# Mutating a minibinder against a Nocardia SnoaL-like domain-containing protein

The target was a SnoaL-like domain-containing protein from Nocardia.

Target sequence: MIATDLVRQFYATQVHALDDGDFDGYAATFGPGSIFRIAGGPTLRGRDEIVGHSLLMRSERSLRGAIQRHYMFDYSIRAMPSGTCVRACVLTVESSPGRPAIPTGIISCEDLLTPADDGGIWVESRNAELLG

Starting binder sequence: MKFNKIFIYIFDENGDFKAMVSVDVDNIAELDDEDIEEVLEAVKEELEDLGYEVKGDPEKKIVESEKYGFLPLRYTL

Computed backbone of the complex, before any changes:
């Protein structure tokens, strides 16, 4: 089982890369054959589809002058034969110039984390569901 | 990294997601508008063969496509 502090640091790194538009860094937090399933939306296969989806979503926010931040919390970490299973909540917050920051989404994520080739960890699979 | 893909998201007339199609290309930075229209026409024909009525021109989204080699496009059925 991966220690809780390592999981928290991993997700902080991933969320910062995503929020900062560092998509090389973001892609590296997923396994090369990883699967990201969005309930009611696409199933994204591999780093290329995951990054492509994120670029689209970021460009749509940019057209309206908005930025987004992700906050992950309430980690439930469980060891499995296939890796480390993590369930977490994600709050998305959007901000635009001259307006208060507004919560825009509550997301349930269930991740399988596995060892990466560089000695760290990465997401092998993610199931995400927008709640509400 | 560069992925050299065209992504096409397909929505129905209610705005509900239907499908995503990805097309590998050799070098996305070298595609011209005629190349992109050729890909879109092929996808449109395939959707029509499946029985969908394709009602309009695709929307090109503004993205940092040259850095990562993506071109996301959108069809609405």
């Amino acid at each position: 089982m991966i220690a809780t502090d390592l999981v928290r640091q991993f997700y902080a790194t991933q969320v910062h890369a995503l929020d900062d538009g560092d998509f090389d860094g973001y892609a590296a937090t997923f396994g090369p054959g990883s699967i990201f399933r969005i309930a009611g939306g696409p199933t994204l296969r591999g780093r290329d589809e995951i990054v492509g989806h994120s670029l689209l979503m970021r460009s749509e926010r940019s057209l309206r002058g908005a930025i987004q931040r992700h906050y992950m919390f309430d980690y439930s970490i469980r060891a499995m034969p296939s890796g480390t299973c993590v369930r977490a909540c994600v709050l998305t917050v959007e901000s635009s110039p001259g307006r208060p920051a507004i919560p825009t989404g509550i997301i349930s994520c269930e991740d399988l984390l596995t060892p990466a080739d560089d000695g760290g960890i990465w997401v092998e699979s993610r199931n995400a569901e927008l709640l509400g | 990294m560069k992925f050299n893909k065209i992504f096409i998201y397909i929505f129905d007339e209610n705005g509900d997601f239907k499908a995503m199609v990805s097309v590998d290309v050799d070098n996305i930075a070298e595609l011209d508008d005629e190349d992109i229209e050729e890909v879109l026409e092929a996808v449109k024909e395939e959707l029509e063969d499946l029985g969908y009525e394709v009602k309009g021109d695709p929307e090109k989204k503004i993205v940092e496509s040259e850095k990562y080699g993506f071109l996301p496009l959108r069809y609405t059925l």

All structures and outcomes described here were computed, not measured by experiment.

## F70N

The first mutation, F70N, lay in strand 4 of a starting binder that could not be placed reliably on the target. Predicted interaction was favoured in this mutant, which became the baseline. N70 made no consistent target contact, so the contacts left the gain unexplained.

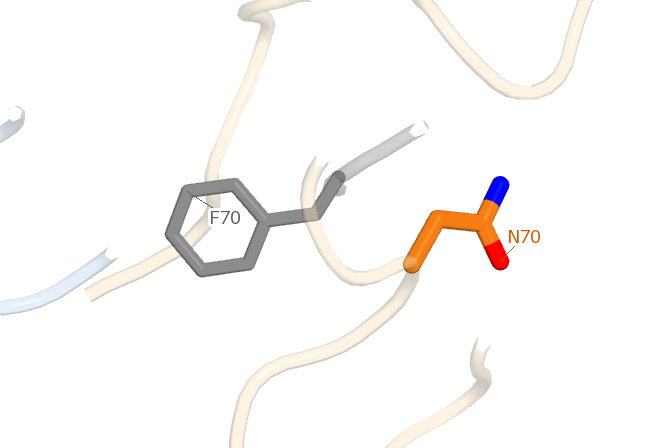
F70N, with the old binder superposed on the new pose, the old side chain gray and the new orange; target residues, otherwise blue, are too distant to appear. Throughout, dashed lines are the polar contacts of just the one model drawn; the discussion ignores those that don't recur across predictions.

## L73F

L73F enlarged a binder residue in strand 4 that had no lasting target contact. The mutant was predicted to bind more weakly than the baseline and was discarded. Its placement became uncertain, perhaps because the ring disturbed the binder's own packing.

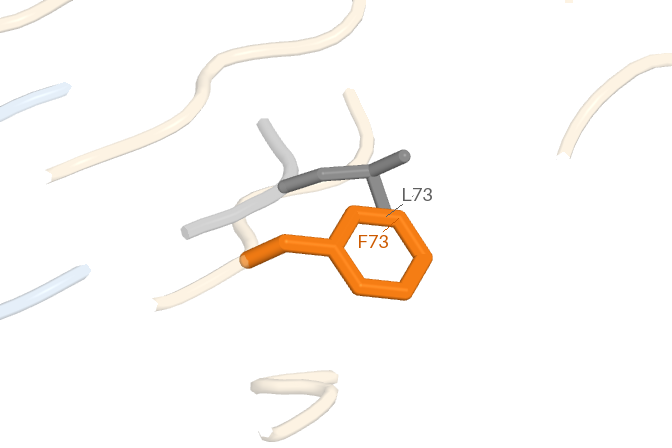
L73F, with no target residue near enough to show.

## Y68Q

Y68Q replaced a binder loop tyrosine that lay against target F23 and L55 and hydrogen-bonded to the target backbone at F23 and D24. The computed verdict was severe impairment. No reliable pose remained, suggesting that glutamine could not replace a ring combining nonpolar contact with a well-placed hydroxyl.

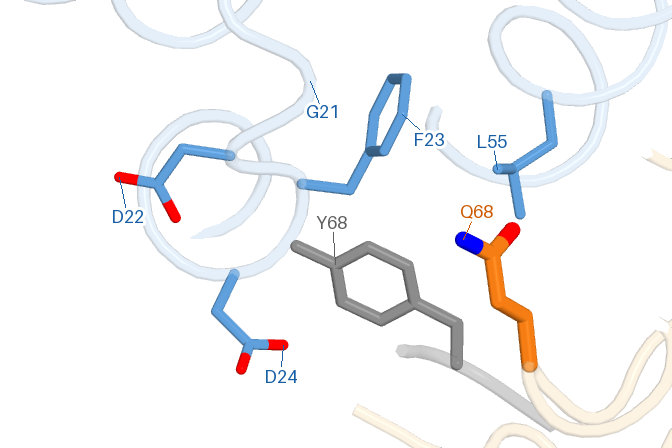
Y68Q near target F23, D24 and L55.

## Y9F

Y9F removed the hydroxyl from binder Y9 in strand 1, which hydrogen-bonded to target H53 and touched both H53 and L56. Predicted affinity fell. The pose became uncertain although the ring remained, so the hydroxyl probably helped orient the binder.

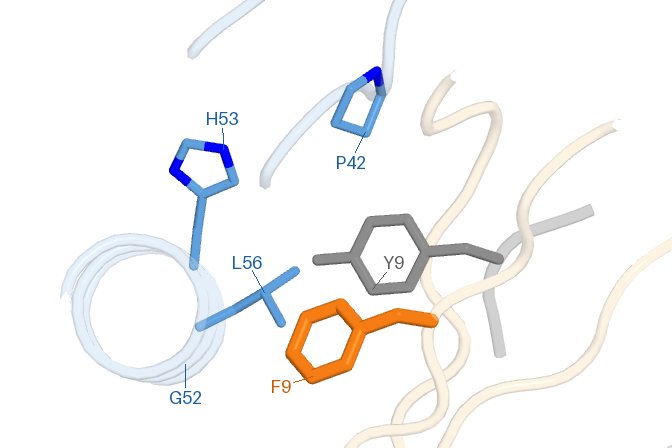
Y9F beside target G52, H53 and L56.

## F7L

F7L shrank a binder side chain in strand 1 that rested on target E49, G52 and L56. The mutant was predicted to bind about equally well and was not kept. L7 retained only the L56 contact, while binder M1 reached target R47, possibly compensating.

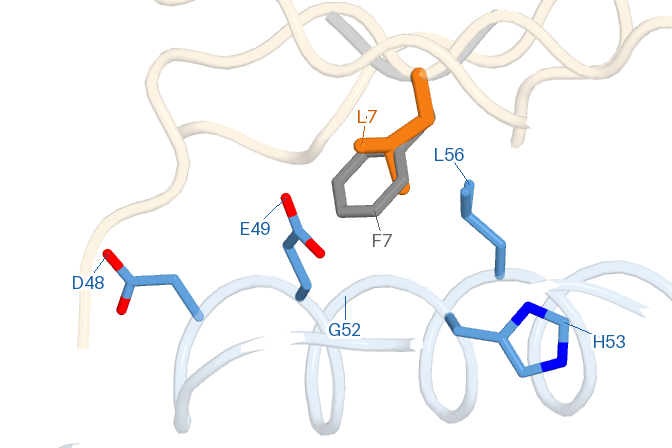
F7L with target E49, G52 and L56.

## F17L

F17L altered a binder loop residue lying against target G41 and P42. Modelled interaction was favoured, and F17L joined F70N in the baseline. L17 touched only P42, and contacts changed elsewhere: binder Y9 left target H53 to hydrogen-bond with the G52 backbone, binder K18 bonded to the target G40 backbone, and binder F7 traded target L56 for D48. The gain may have come from this rearrangement.

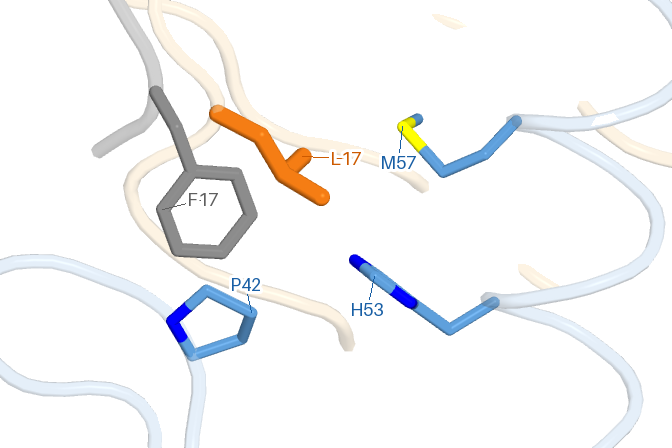
F17L near target P42, H53 and M57, with the old binder superposed on the new pose.

## F3Y

F3Y added a hydroxyl to a binder loop residue touching target D48, V51 and G52. The mutant was predicted to bind more weakly than the baseline. It had no dependable pose; this arrangement of the interface may have left no room for the hydroxyl.

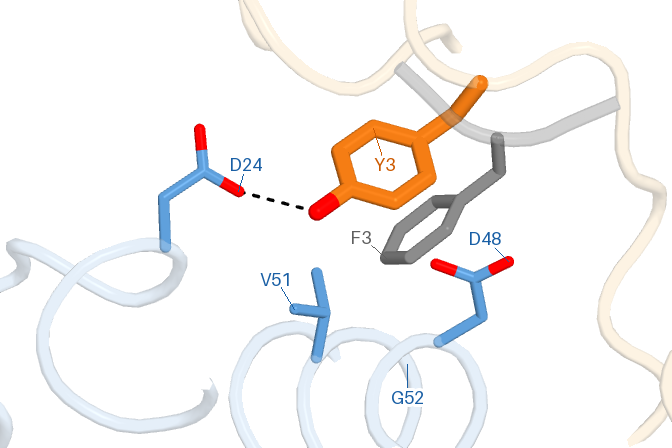
F3Y beside target D48, V51 and G52.

## M20R

M20R changed a methionine in binder strand 2 that contacted target L44 and E49. The predicted result was a large impairment. The binder could no longer be placed reliably. Although E49 offered an opposite charge, arginine was probably too long or polar for the surface around L44.

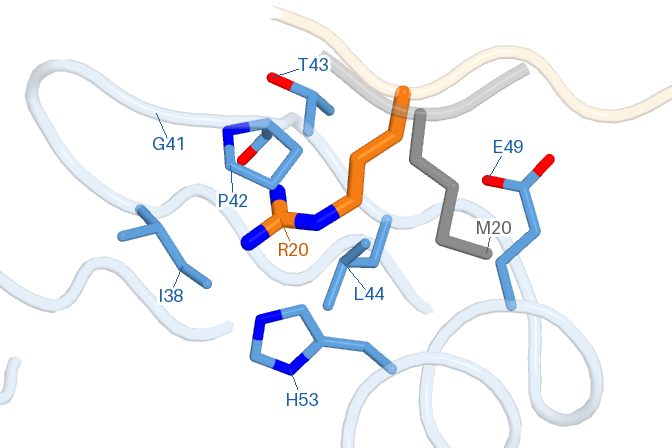
M20R near target P42, L44 and E49, with the mutant superposed on the earlier pose.

## F3Y, N70F and P72Y

This mutant combined F3Y, N70F and P72Y. Binder F3 had touched target D48, V51 and G52; in binder strand 4, N70 had grazed target L55 and P72 had lacked a consistent partner. Predicted affinity fell sharply, and the baseline stood. No trustworthy pose emerged, and this comparison could not assign blame to any one mutation.

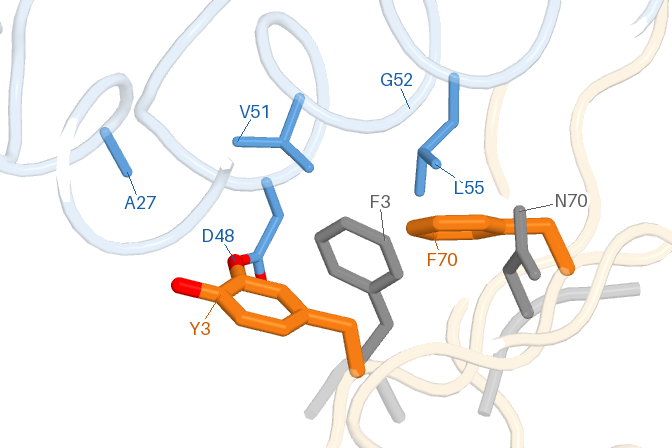
F3Y and N70F with target D48, V51, G52 and L55.

## L17F, N70F and P72Y

Here L17F accompanied N70F and P72Y. Binder L17 had contacted target P42, binder N70 had brushed target L55, and binder P72 had made no lasting contact. The mutant was predicted to bind far better and became the baseline.

The pose shifted. F17 covered target G41 and P42, F70 met target V51 and G52, and Y72 lay against target G52, L55 and L56 while hydrogen-bonding to the G52 backbone. Binder K5 formed a salt bridge with target D48 and binder Y9 regained target H53, while binder M1 lost contacts.

Because L17F and N70F restored the original residues, this design differed from the start only by P72Y, which therefore accounted for its advantage over the start. Tyrosine probably reached a target helix that proline could not, and may also have suited the strand better.

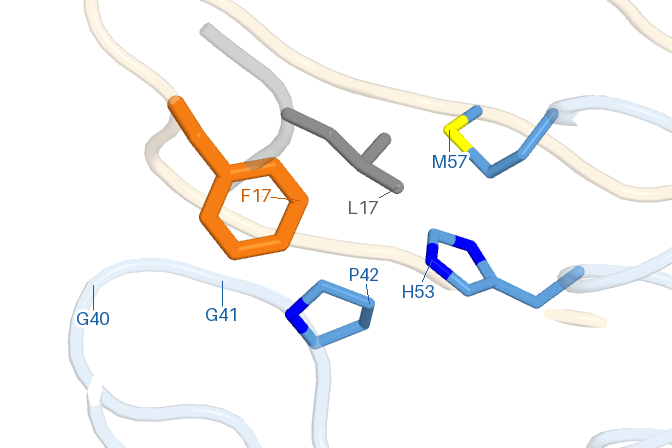
L17F near target G40, G41 and P42.

## F17Q

F17Q put a polar side chain in the binder loop where the ring had covered target G41 and P42. Computed interaction was strongly disfavoured. Q17 only skimmed P42, suggesting that this glycine–proline surface needed a nonpolar partner.

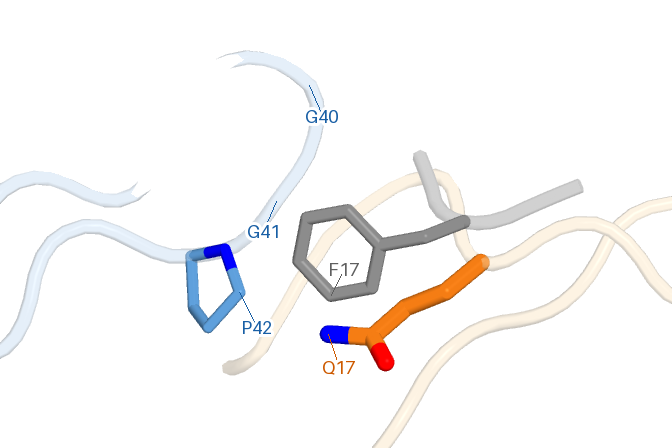
F17Q beside target G40, G41 and P42.

## F70H

F70H exchanged the binder ring resting on target V51 and G52 for a smaller, more polar one. Predicted binding was much weaker than the baseline's. H70 touched target V51 and L55, but binder V63 lost target L56, binder Y72 lost target L55, and binder Y68 lost a hydrogen bond to target D24. Phenylalanine apparently supported its neighbours in this pose, although asparagine had been preferred before Y72 was present.

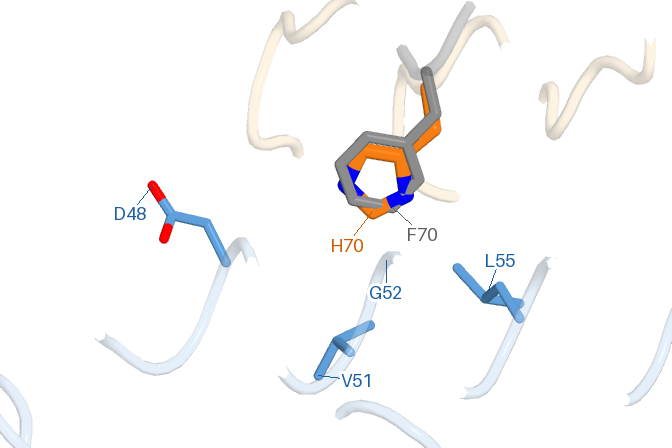
F70H with target V51, G52 and L55.

## M20I

M20I introduced a branched side chain where binder M20 now touched target P42. The computed verdict was a large impairment. I20 still met P42, but despite gains at binder M1 and Y68, binder Y9 lost its packing against target H53 and binder S22 its hydrogen bond to target E49. As arginine had also fared badly, the site seemed to prefer a flexible, nonpolar chain.

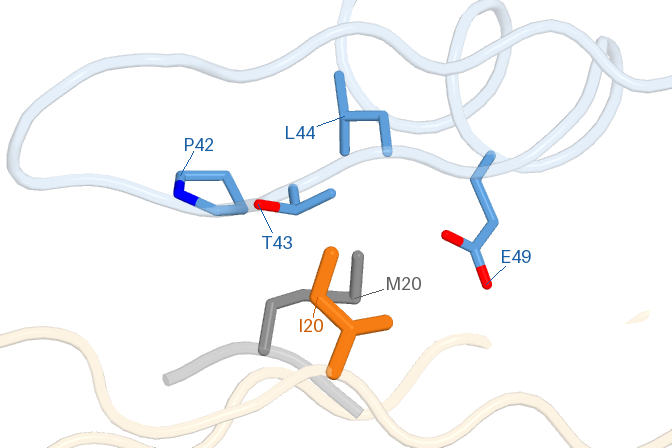
M20I near target P42, L44 and E49.

## V63W

V63W enlarged a binder loop residue touching target L56. Predicted affinity held roughly steady, and the baseline was retained. W63 reached target S59 as well as L56, but binder K67 and Y68 lost their polar links to target D24, possibly cancelling the benefit.

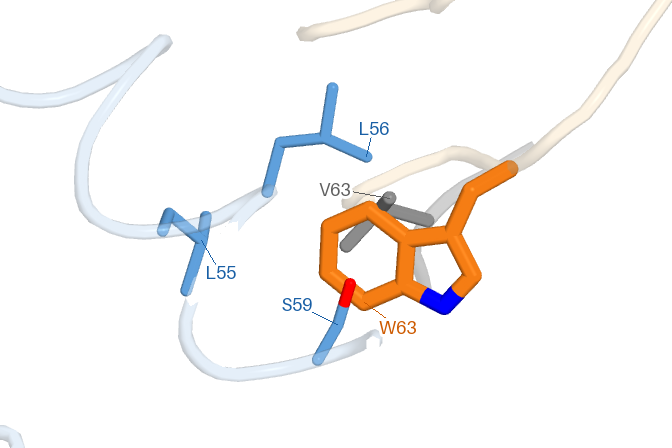
V63W beside target L55, L56 and S59.

## K5N

K5N removed the charge from binder K5 in strand 1, which lay against target D48 in a salt bridge. The mutant was expected to bind about equally well and was not adopted. N5 still touched D48 and hydrogen-bonded to it, so a neutral polar partner apparently sufficed.

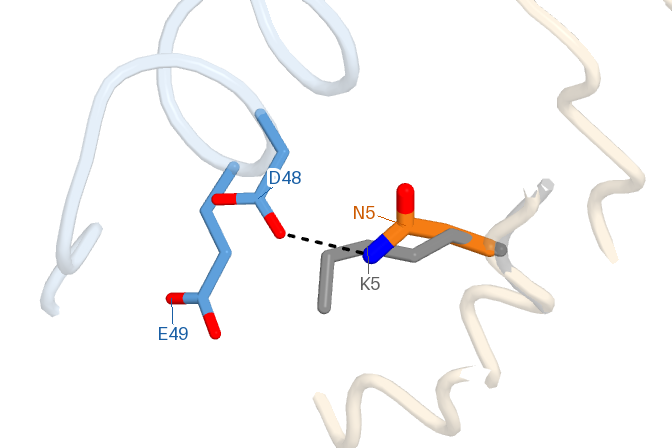
K5N with target D48 and E49.

## F3Y in the Y72 background

F3Y was now made in a baseline where binder F3 touched only target D48. Predicted interaction was favoured, and the mutation was carried forward. Y3 contacted target V51 as well as D48, which plausibly explained the gain. In the earlier pose, where the same mutation had hurt, phenylalanine already reached V51.

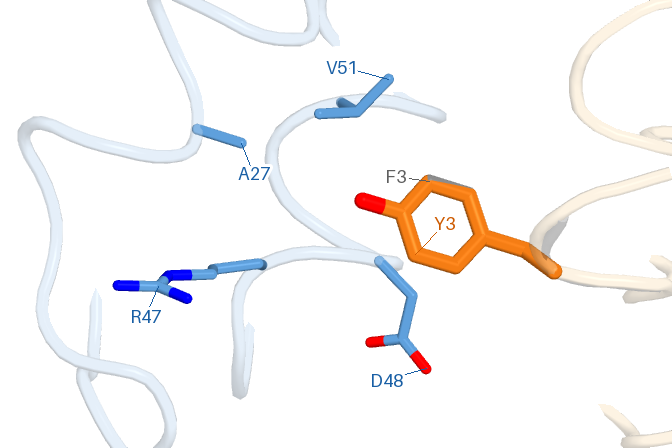
F3Y near target A27, R47, D48 and V51.

## D24P

D24P removed an acidic residue in binder strand 2 that sat near the similarly charged target D48. The mutant was predicted to bind about as strongly as the baseline and was not kept. P24 had no consistent target contact. Either the repulsion was minor, or proline's poor fit to a strand may have offset its removal.

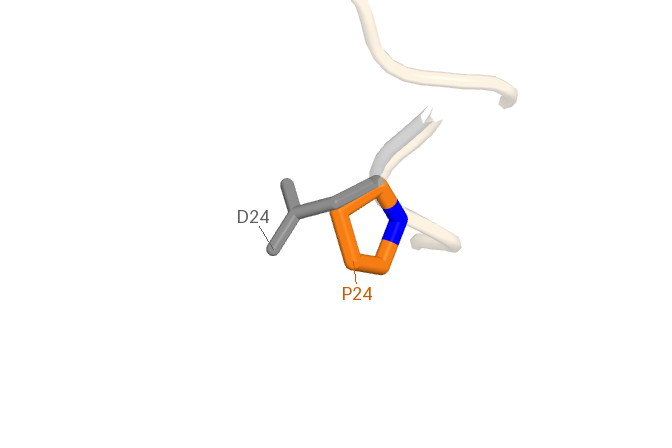
Binder D24P, with no target residue close enough to show.

## Y72T

Y72T shortened the binder residue that lay on target G52 and L56 and hydrogen-bonded to the G52 backbone. The predicted verdict was impairment, so tyrosine stayed. T72 touched only L56, and binder S22 lost its packing against target E49. Like proline, threonine was probably too short to reach G52.

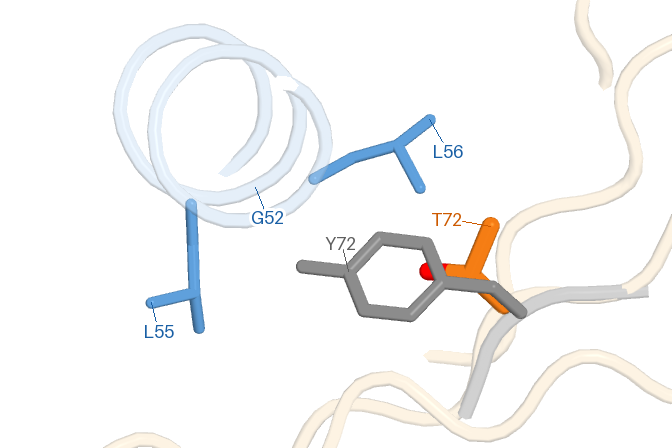
Y72T beside target G52, L55 and L56.

## The resulting design: F3Y and P72Y

The best design carried only F3Y and P72Y relative to the start. It was predicted to bind far better, with a confidently modelled interface.

Final binder sequence: MKYNKIFIYIFDENGDFKAMVSVDVDNIAELDDEDIEEVLEAVKEELEDLGYEVKGDPEKKIVESEKYGFLYLRYTL

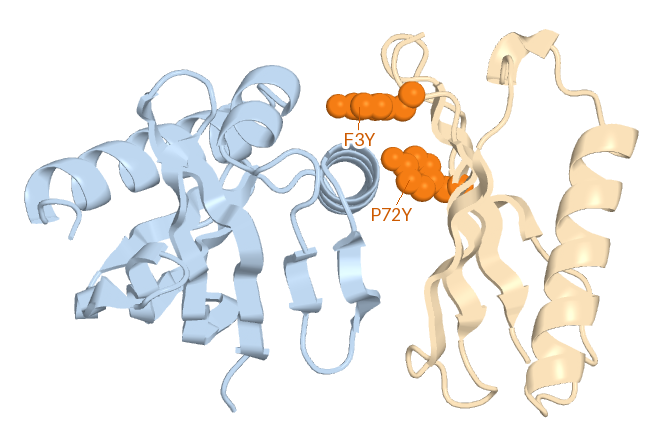
The final complex, with the target pale blue, the binder pale orange and the side chains that differ from the start as orange spheres.

The predictions favoured aromatic binder residues around the target helix bearing V51, G52 and L56, probably because glycine leaves room for rings to approach the backbone. Y72 was central, supported by F70 and Y3. Tyrosine was also preferred at binder position 9, facing target H53, and at 68, facing target F23 and D24, though both were tested only in an earlier pose.

Near target P42, the predictions favoured methionine at binder position 20 and phenylalanine at 17. Leucine at 17 had helped early on, yet it was the only difference between the final design and the poorly performing F3Y, N70F, P72Y mutant. Preferences at binder positions 3, 17 and 70 thus depended on the rest of the interface.

Binder positions 5, 7, 24 and 63 tolerated the replacements tried, without predicted gain. The binder changes to avoid, according to the predictions, were polar replacements at 17 or 70 once Y72 was present, arginine or isoleucine at 20, phenylalanine at 73, and loss of the tyrosines at 9, 68 and 72.